# A minibinder for the BLUF domain-containing protein of Acinetobacter equi

The target is a BLUF domain-containing protein from Acinetobacter equi.

Target sequence: MVFLFFSRGYLVFKLSYTSKTTSSKEQLLIDLRNILSEARNFNVLHDVTGVLYFADGTFFQYLEGEKDDLFILKEKLEKDLRHTELQFFEMQEIEVRKFSDWAMKYVSKQSMIQQYLLSCNVLGFHPEQLSQQQVNELVDLLVFIEDHAA

Starting binder sequence: VPDDGGLTPPELLENIRLVLEGARLRRQFIAVDANRGAPGAEARMAELRRQIRAVIPELEKFPNPSRRAFREQLRRIAR

All structures and binding effects described here are computed predictions, and none has been measured.

## Leu20 to Arg, Arg27 to Gln, Ser66 to Asn and Phe70 to Trp

Following these four changes, the binder is predicted to bind far less tightly than its parent sequence, the starting design. In the parent, Leu20 lies against target Glu137 and Leu141, Arg27 forms a salt bridge with target Asp140, Ser66 pairs its backbone with that of target Glu146, and Phe70 meets target Phe144. The variant cannot be placed reliably. A charge beside Leu141 and a broken salt bridge are plausible causes, but neither is isolated.

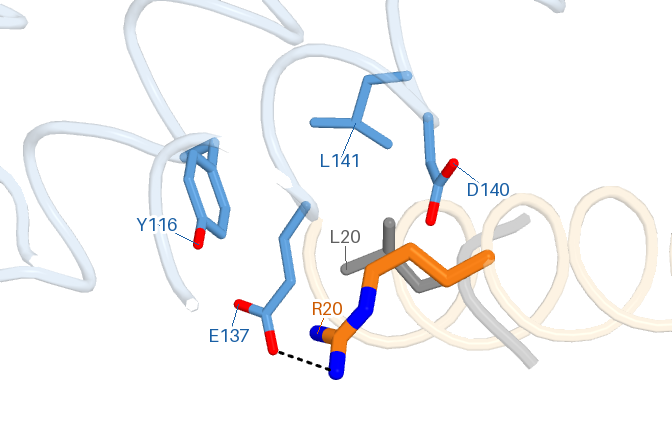
Binder Leu20 to Arg near target Tyr116, Glu137, Asp140 and Leu141, with the old side chain gray, the new one orange and target residues blue. Here and below, any dashes link polar atoms that lie close in one sampled model; a bond that most other predictions lack is treated as absent in the text.

## Leu12 to Ile, Leu13 to Glu, Val19 to Thr and Glu72 to Pro

Set against the parent sequence, this design has far inferior predicted binding. No dependable complex emerges. In the parent, Leu12 and Leu13 both contact target Gln115, Val19 covers target Leu141 and Phe144, and Glu72 has no lasting partner. Threonine may bring an unwelcome hydroxyl to the nonpolar patch, and proline may disrupt the binder's third helix.

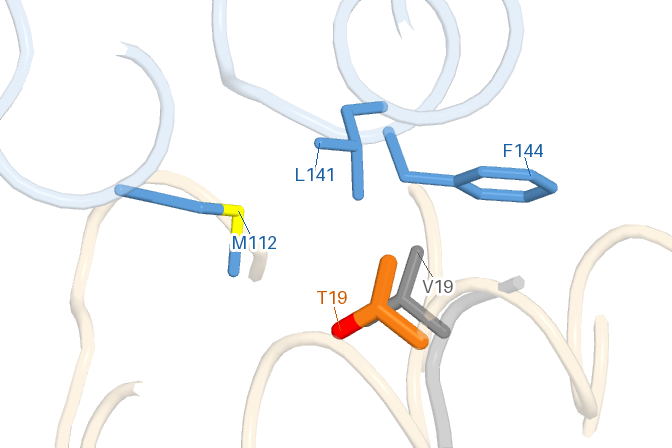
Binder Val19 to Thr beside target Met112, Leu141 and Phe144.

## Pro9 to Ile

With Pro9 to Ile on the binder, predicted binding is down against the parent sequence. Either residue, in the first helix, only grazes target Gln115, and elsewhere the backbone of binder Ala69 gains a hydrogen bond to target Glu146. These contacts do not explain the decline. The starting design remains the parent.

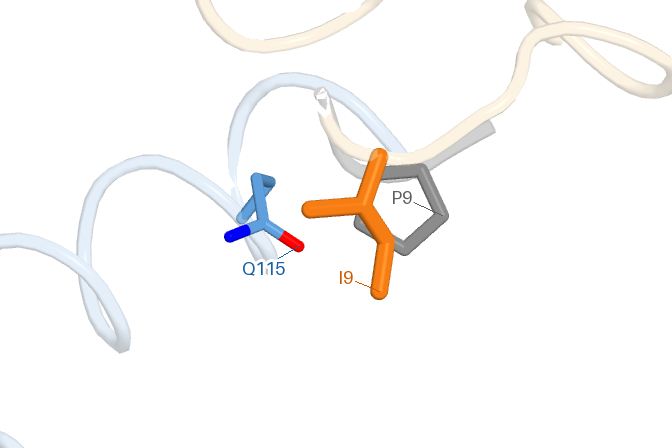
Binder Pro9 to Ile beside target Gln115.

## Pro9 to Ile, Leu12 to Ile, Asn15 to Gln and Gly22 to Leu

For these four changes in the first helix, predicted affinity rises, and the design becomes the parent sequence. Binder Ile9 now rests against target Gln115, Ile12 keeps target Met112 and Gln115 but leaves Ser111, and Gln15 contacts Met112 as asparagine did. Elsewhere, binder Leu59 reaches target Phe144 and binder Phe70 reaches target Val143, while binder Leu13 and Ala23 lose target Gln115 and Phe144, respectively.

Binder Leu22 has no steady partner, though replacing glycine may stabilize the helix. No single change can take the credit, and Ile9 alone is unfavorable.

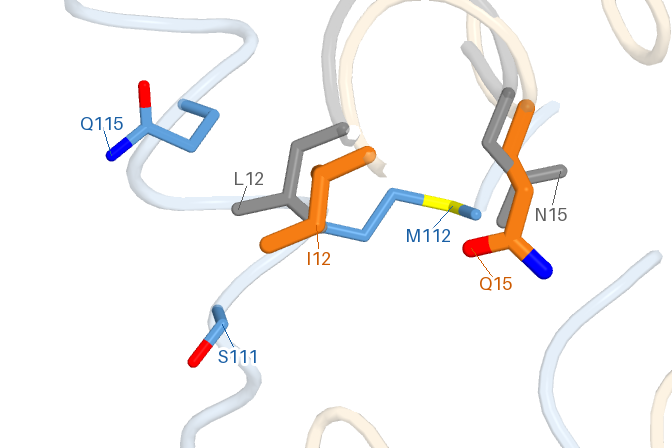
Binder Leu12 to Ile and Asn15 to Gln beside target Ser111, Met112 and Gln115.

## Arg26 to Pro

Following Arg26 to Pro, the binder is expected to bind less tightly than the parent sequence. The arginine brushes the target loop at Val96, Arg97 and Lys98, whereas proline makes no steady contact. The binder shifts, and its Ile30 leaves target Val96. Proline lacks the amide hydrogen a helix needs, so it probably distorts the first helix.

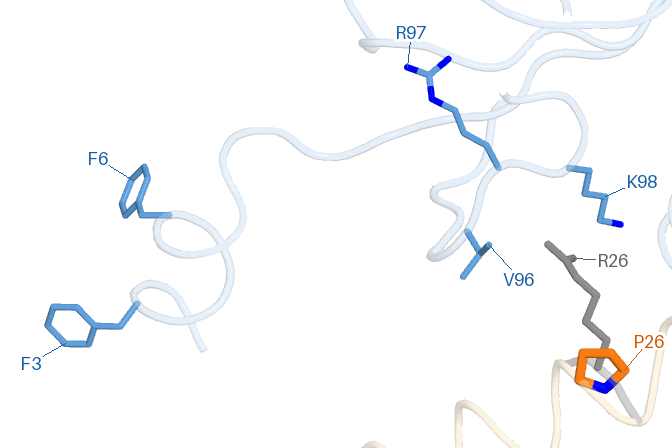
Binder Arg26 to Pro near target Val96, Arg97 and Lys98.

## Ile12 to Leu, Arg26 to Val, Phe62 to Tyr and Phe70 to Leu

Compared with the parent sequence, this variant is far inferior in predicted binding. Its position on the target is uncertain. In the parent, Ile12 contacts target Met112 and Gln115, Arg26 skims the loop around target Arg97, Phe62 has no steady partner, and Phe70 lies against target Val143 and Phe144. Losing the Phe70 ring may matter, as may valine's poor fit to a helix, but the effects cannot be separated.

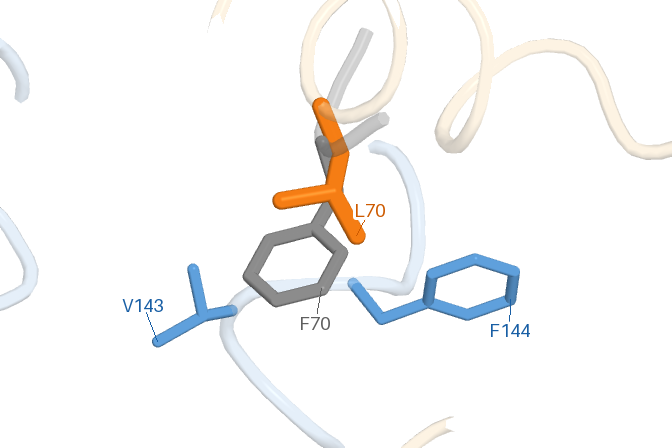
Binder Phe70 to Leu beside target Val143 and Phe144, with the variant laid onto the parent's pose.

## Arg71 to Gln

Arg71 to Gln leaves predicted binding about level with the parent sequence, and is not carried forward. This arginine in the binder's third helix makes only glancing contact with target Phe144, and glutamine makes none that persists. The contact appears dispensable.

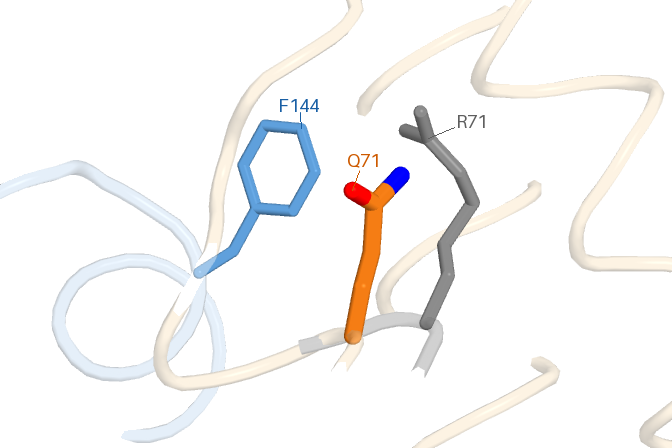
Binder Arg71 to Gln near target Phe144.

## Asp4 to Phe

For Asp4 to Phe, predicted affinity falls below that of the parent sequence. In the binder's opening loop, aspartate nestles against target Ser111, while phenylalanine hydrogen bonds to it through the backbone instead. Binder Ile12 also gains contact with that serine. A small polar side chain probably suits the serine's hydroxyl better than a bulky ring does.

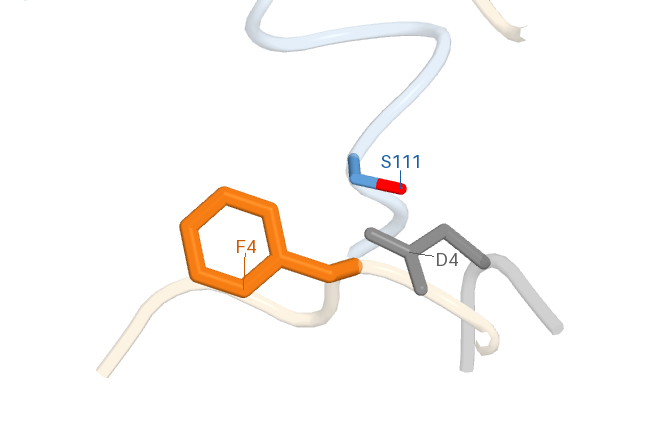
Binder Asp4 to Phe beside target Ser111.

## Pro2 to Ala

Following Pro2 to Ala, the binder is predicted to bind about as tightly as the parent sequence, which is retained. Proline has no steady partner, whereas alanine forms a backbone hydrogen bond to target Gln110. At a chain end, such a bond may do little more than replace one to water.

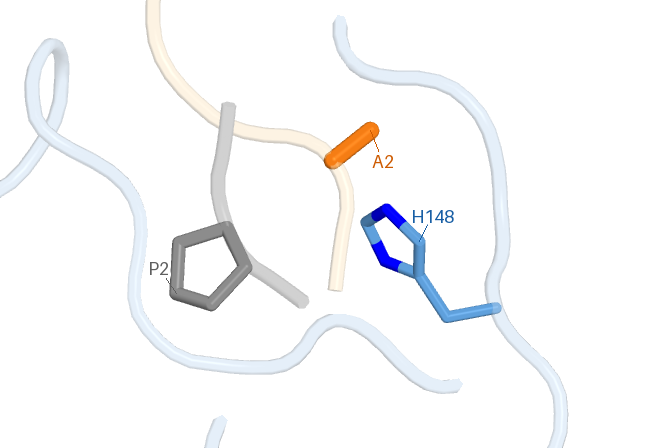
Binder Pro2 to Ala near target His148, with the old binder laid onto the new pose.

## Pro65 to Ile

Set against the parent sequence, the Pro65 to Ile variant has superior predicted binding and takes its place. The loop proline only grazes target Glu146, while isoleucine lightly reaches target Met112 and Phe144 as well. The binder shifts: its Ile12 regains target Ser111, its Leu22 meets Phe144, and its Asn64 forms a backbone-to-backbone hydrogen bond with Glu146. In exchange, binder Leu59 and Arg67 leave Phe144, and binder Phe70 leaves target Val143.

Because the isoleucine's own contacts are faint, the gain probably comes from a loop that can settle differently without the proline ring.

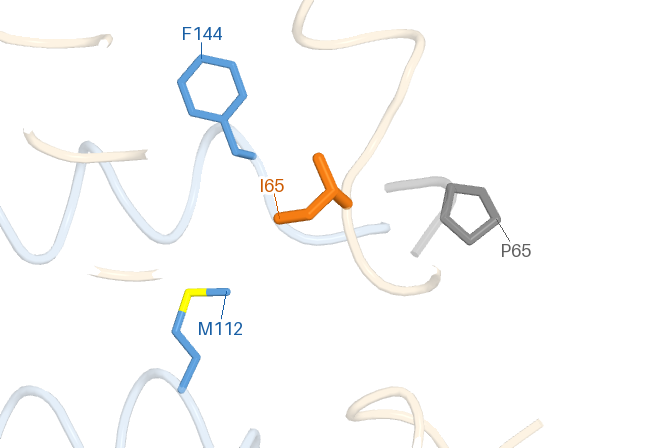
Binder Pro65 to Ile near target Met112 and Phe144, with the old binder laid onto the new pose.

## Pro39 to Arg

With Pro39 to Arg on the binder, predicted binding is essentially flat, and the parent sequence stays. Neither residue at this loop position engages the target steadily. A new contact between binder Glu72 and target Ser100 brings no evident benefit.

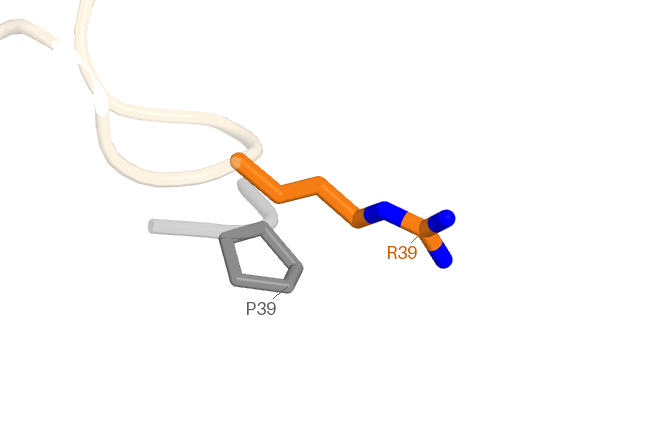
Binder Pro39 to Arg, with no target residue near enough to be drawn.

## Ile12 to Met, Ser66 to Asn, Glu72 to Ala and Gln73 to Lys

For this combination, predicted affinity is lower than for the parent sequence. Binder Met12 keeps the same partners as isoleucine. Binder Asn66 trades serine's backbone bond with target Phe144 for a hydrogen bond to target Glu146. Ala72 gives up glutamate's bond to the backbone of target Asp101, and Lys73 keeps Phe144 but loses target Val143 and a bond to the backbone of target Lys98.

The binder shifts and gains contacts through its Asp3 and Leu13, while its Asp4, Asn64 and Arg68 lose hydrogen bonds. The lost bonds to the target's backbone may outweigh the gains.

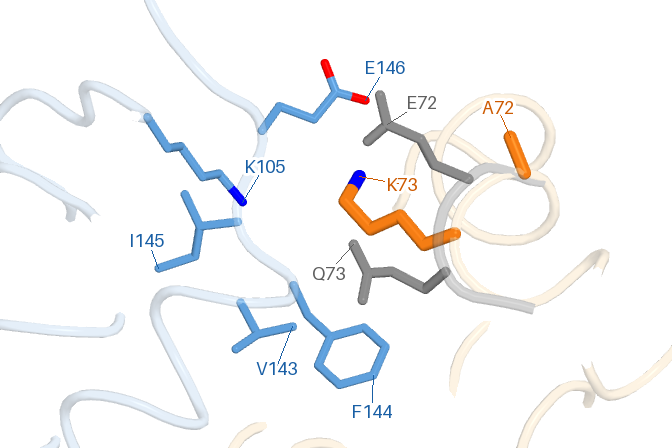
Binder Gln73 to Lys and Glu72 to Ala with target Lys105, Val143, Phe144, Ile145 and Glu146, the old binder laid onto the new pose.

## Asp3 to Gln, Leu22 to Tyr, Pro63 to Arg and Glu72 to Leu

Following these changes, the binder is expected to hold the target less tightly than the parent sequence does. Gln3 gains a hydrogen bond to target Ser108, Tyr22 stays on target Phe144, and Arg63 loses proline's faint contact with target Glu146. Leu72 still lies against target Asp101, without glutamate's charge repulsion or its hydrogen bond. Binder Arg68 gains a salt bridge with Asp101, while binder Gln73 loses its bond to target Lys98. This mixed exchange offers no clear cause.

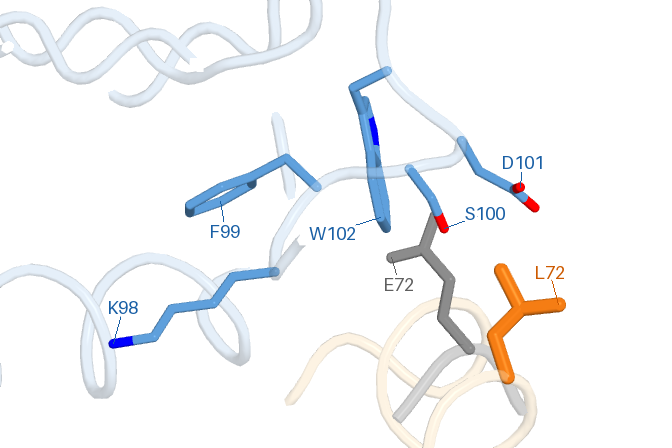
Binder Glu72 to Leu beside the target stretch from Lys98 to Trp102.

## Ala34 to Arg

Compared with the parent sequence, the Ala34 to Arg variant is practically indistinguishable in predicted binding and is not kept. Alanine has no steady partner, whereas arginine extends from the first helix to form a salt bridge with target Glu95. The cost of desolvating and ordering the side chains may cancel the attraction.

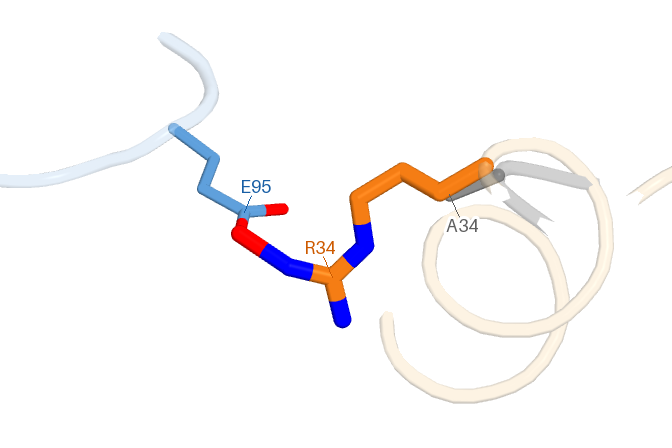
Binder Ala34 to Arg beside target Glu95.

## Ile9 to Pro, Ile65 to Pro, Ser66 to Asn and Glu72 to Ala

With these changes on the binder, predicted binding is down against the parent sequence. Pro9 sits more closely against target Gln115, but Pro65 retains only a light touch on target Glu146, Asn66 lacks the backbone bond with target Phe144, and Ala72 leaves target Asp101. As the binder shifts, its Asp3 bonds to target Ser111 in place of Asp4, its Ile12 and Leu22 lose Ser111 and Phe144, respectively, and its Arg27 nears the like charge of target Lys98. Undoing part of the arrangement that came with Ile65 plausibly contributes.

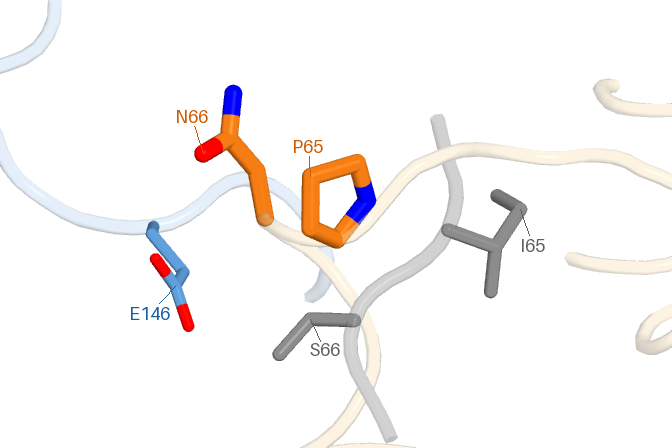
Binder Ser66 to Asn and Ile65 to Pro near target Glu146, with the old binder laid onto the new pose.

## Arg76 to Tyr

For Arg76 to Tyr, predicted affinity is about unchanged, and the parent sequence stands. Neither side chain, late in the binder's third helix, holds a lasting contact with the target, which fits the tolerance of such different chemistry.

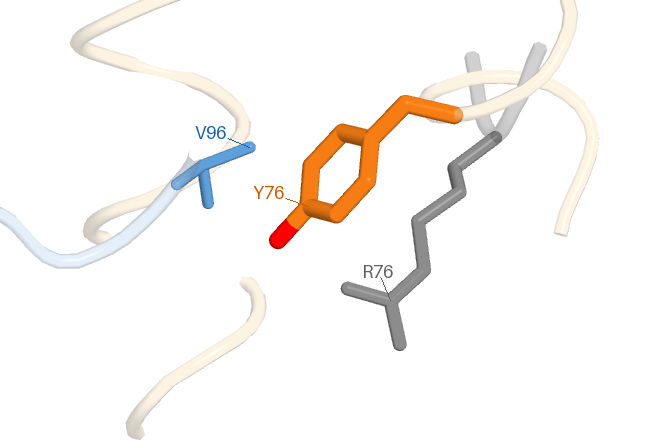
Binder Arg76 to Tyr near target Val96.

## Gln73 to Val

Following Gln73 to Val, the binder is predicted to bind more tightly, and this design becomes the parent sequence. Glutamine, in the third helix, contacts target Val143 and Phe144 and bonds to the backbone of target Lys98. Valine keeps only Phe144. Binder Arg26 now bonds to the backbone of target Arg97, binder Arg68 settles against target Asp101, and binder Glu72 withdraws from that aspartate.

A compact nonpolar group may suit the phenyl ring better than a flexible amide, and reduced repulsion between the two acids may also help.

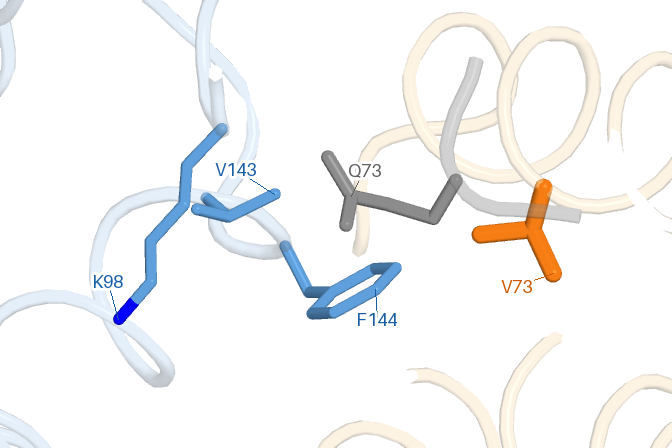
Binder Gln73 to Val beside target Lys98, Val143 and Phe144.

## Asp3 to Glu

Set against the parent sequence, the Asp3 to Glu variant shows much the same predicted binding and is not adopted. Aspartate skims target Lys109, Gln110 and His148, while glutamate skims target Ser111. The binder's opening loop keeps its charge and merely exchanges marginal contacts.

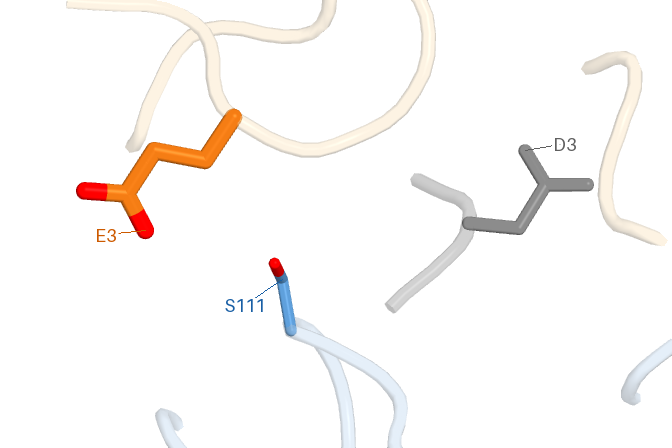
Binder Asp3 to Glu near target Ser111, with the old binder laid onto the new pose.

## Ile9 to Phe, Leu22 to Lys, Arg27 to Phe and Arg76 to Phe

These four changes put predicted binding far below that of the parent sequence. The variant has no trustworthy placement. In the parent, Ile9 and Arg76 only brush target Gln115 and Val96, respectively, but Leu22 lies against target Phe144 and Arg27 pairs with target Asp140. Charging a nonpolar contact and removing the salt bridge are the likelier causes, though neither is tested alone.

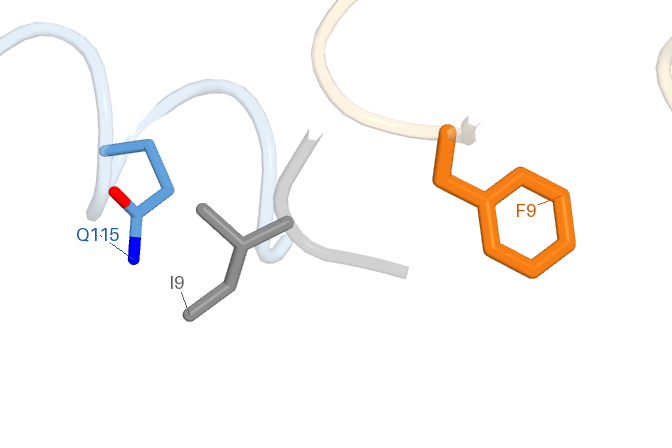
Binder Ile9 to Phe near target Gln115, with the variant laid onto the parent's pose.

## The final design and what the target favors

The best design carries Pro9 to Ile, Leu12 to Ile, Asn15 to Gln, Gly22 to Leu, Pro65 to Ile and Gln73 to Val. Its predicted binding is far better than that of the starting design, and its interface is modelled with confidence.

Final binder sequence: VPDDGGLTIPEILEQIRLVLELARLRRQFIAVDANRGAPGAEARMAELRRQIRAVIPELEKFPNISRRAFREVLRRIAR

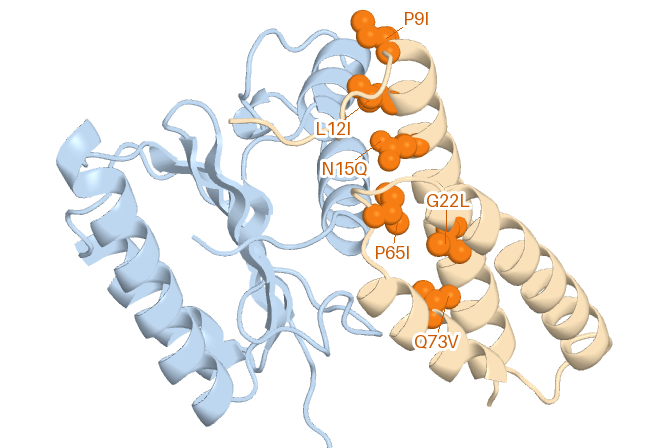
The final complex, with the target pale blue, the binder pale orange and side chains that differ from the start as orange spheres.

The predictions favor a largely nonpolar face over target Met112, Leu141 and Phe144. The binder's first helix supplies aliphatic side chains through Ile12, Ile16, Val19, Leu20 and Leu22, and its third helix closes around Phe144 with Ala69, the aromatic Phe70 and the compact Val73. The preferences for valine over glutamine at binder position 73 and isoleucine over proline at 65 are the best supported, since each change improves predicted binding alone.

Polar contacts surround this center. Binder Arg27 and Arg75 form salt bridges with target Asp140 and Asp101, and binder Arg26 and Arg68 bond to the backbone of target Arg97 and Asp101. The small, polar binder Asp4 meets target Ser111, and binder Asn64 and Ser66 pair backbones with target Glu146 and Phe144. Extra polar bonds from binder positions 2 and 34 bring no clear predicted gain.

The predictions disfavor proline at binder position 26 and phenylalanine at 4. Less certainly, because the evidence comes from combined changes, they argue against replacing binder Arg27, Ser66, Phe70 or Glu72, and against polar or charged side chains at binder positions 19, 20 and 22.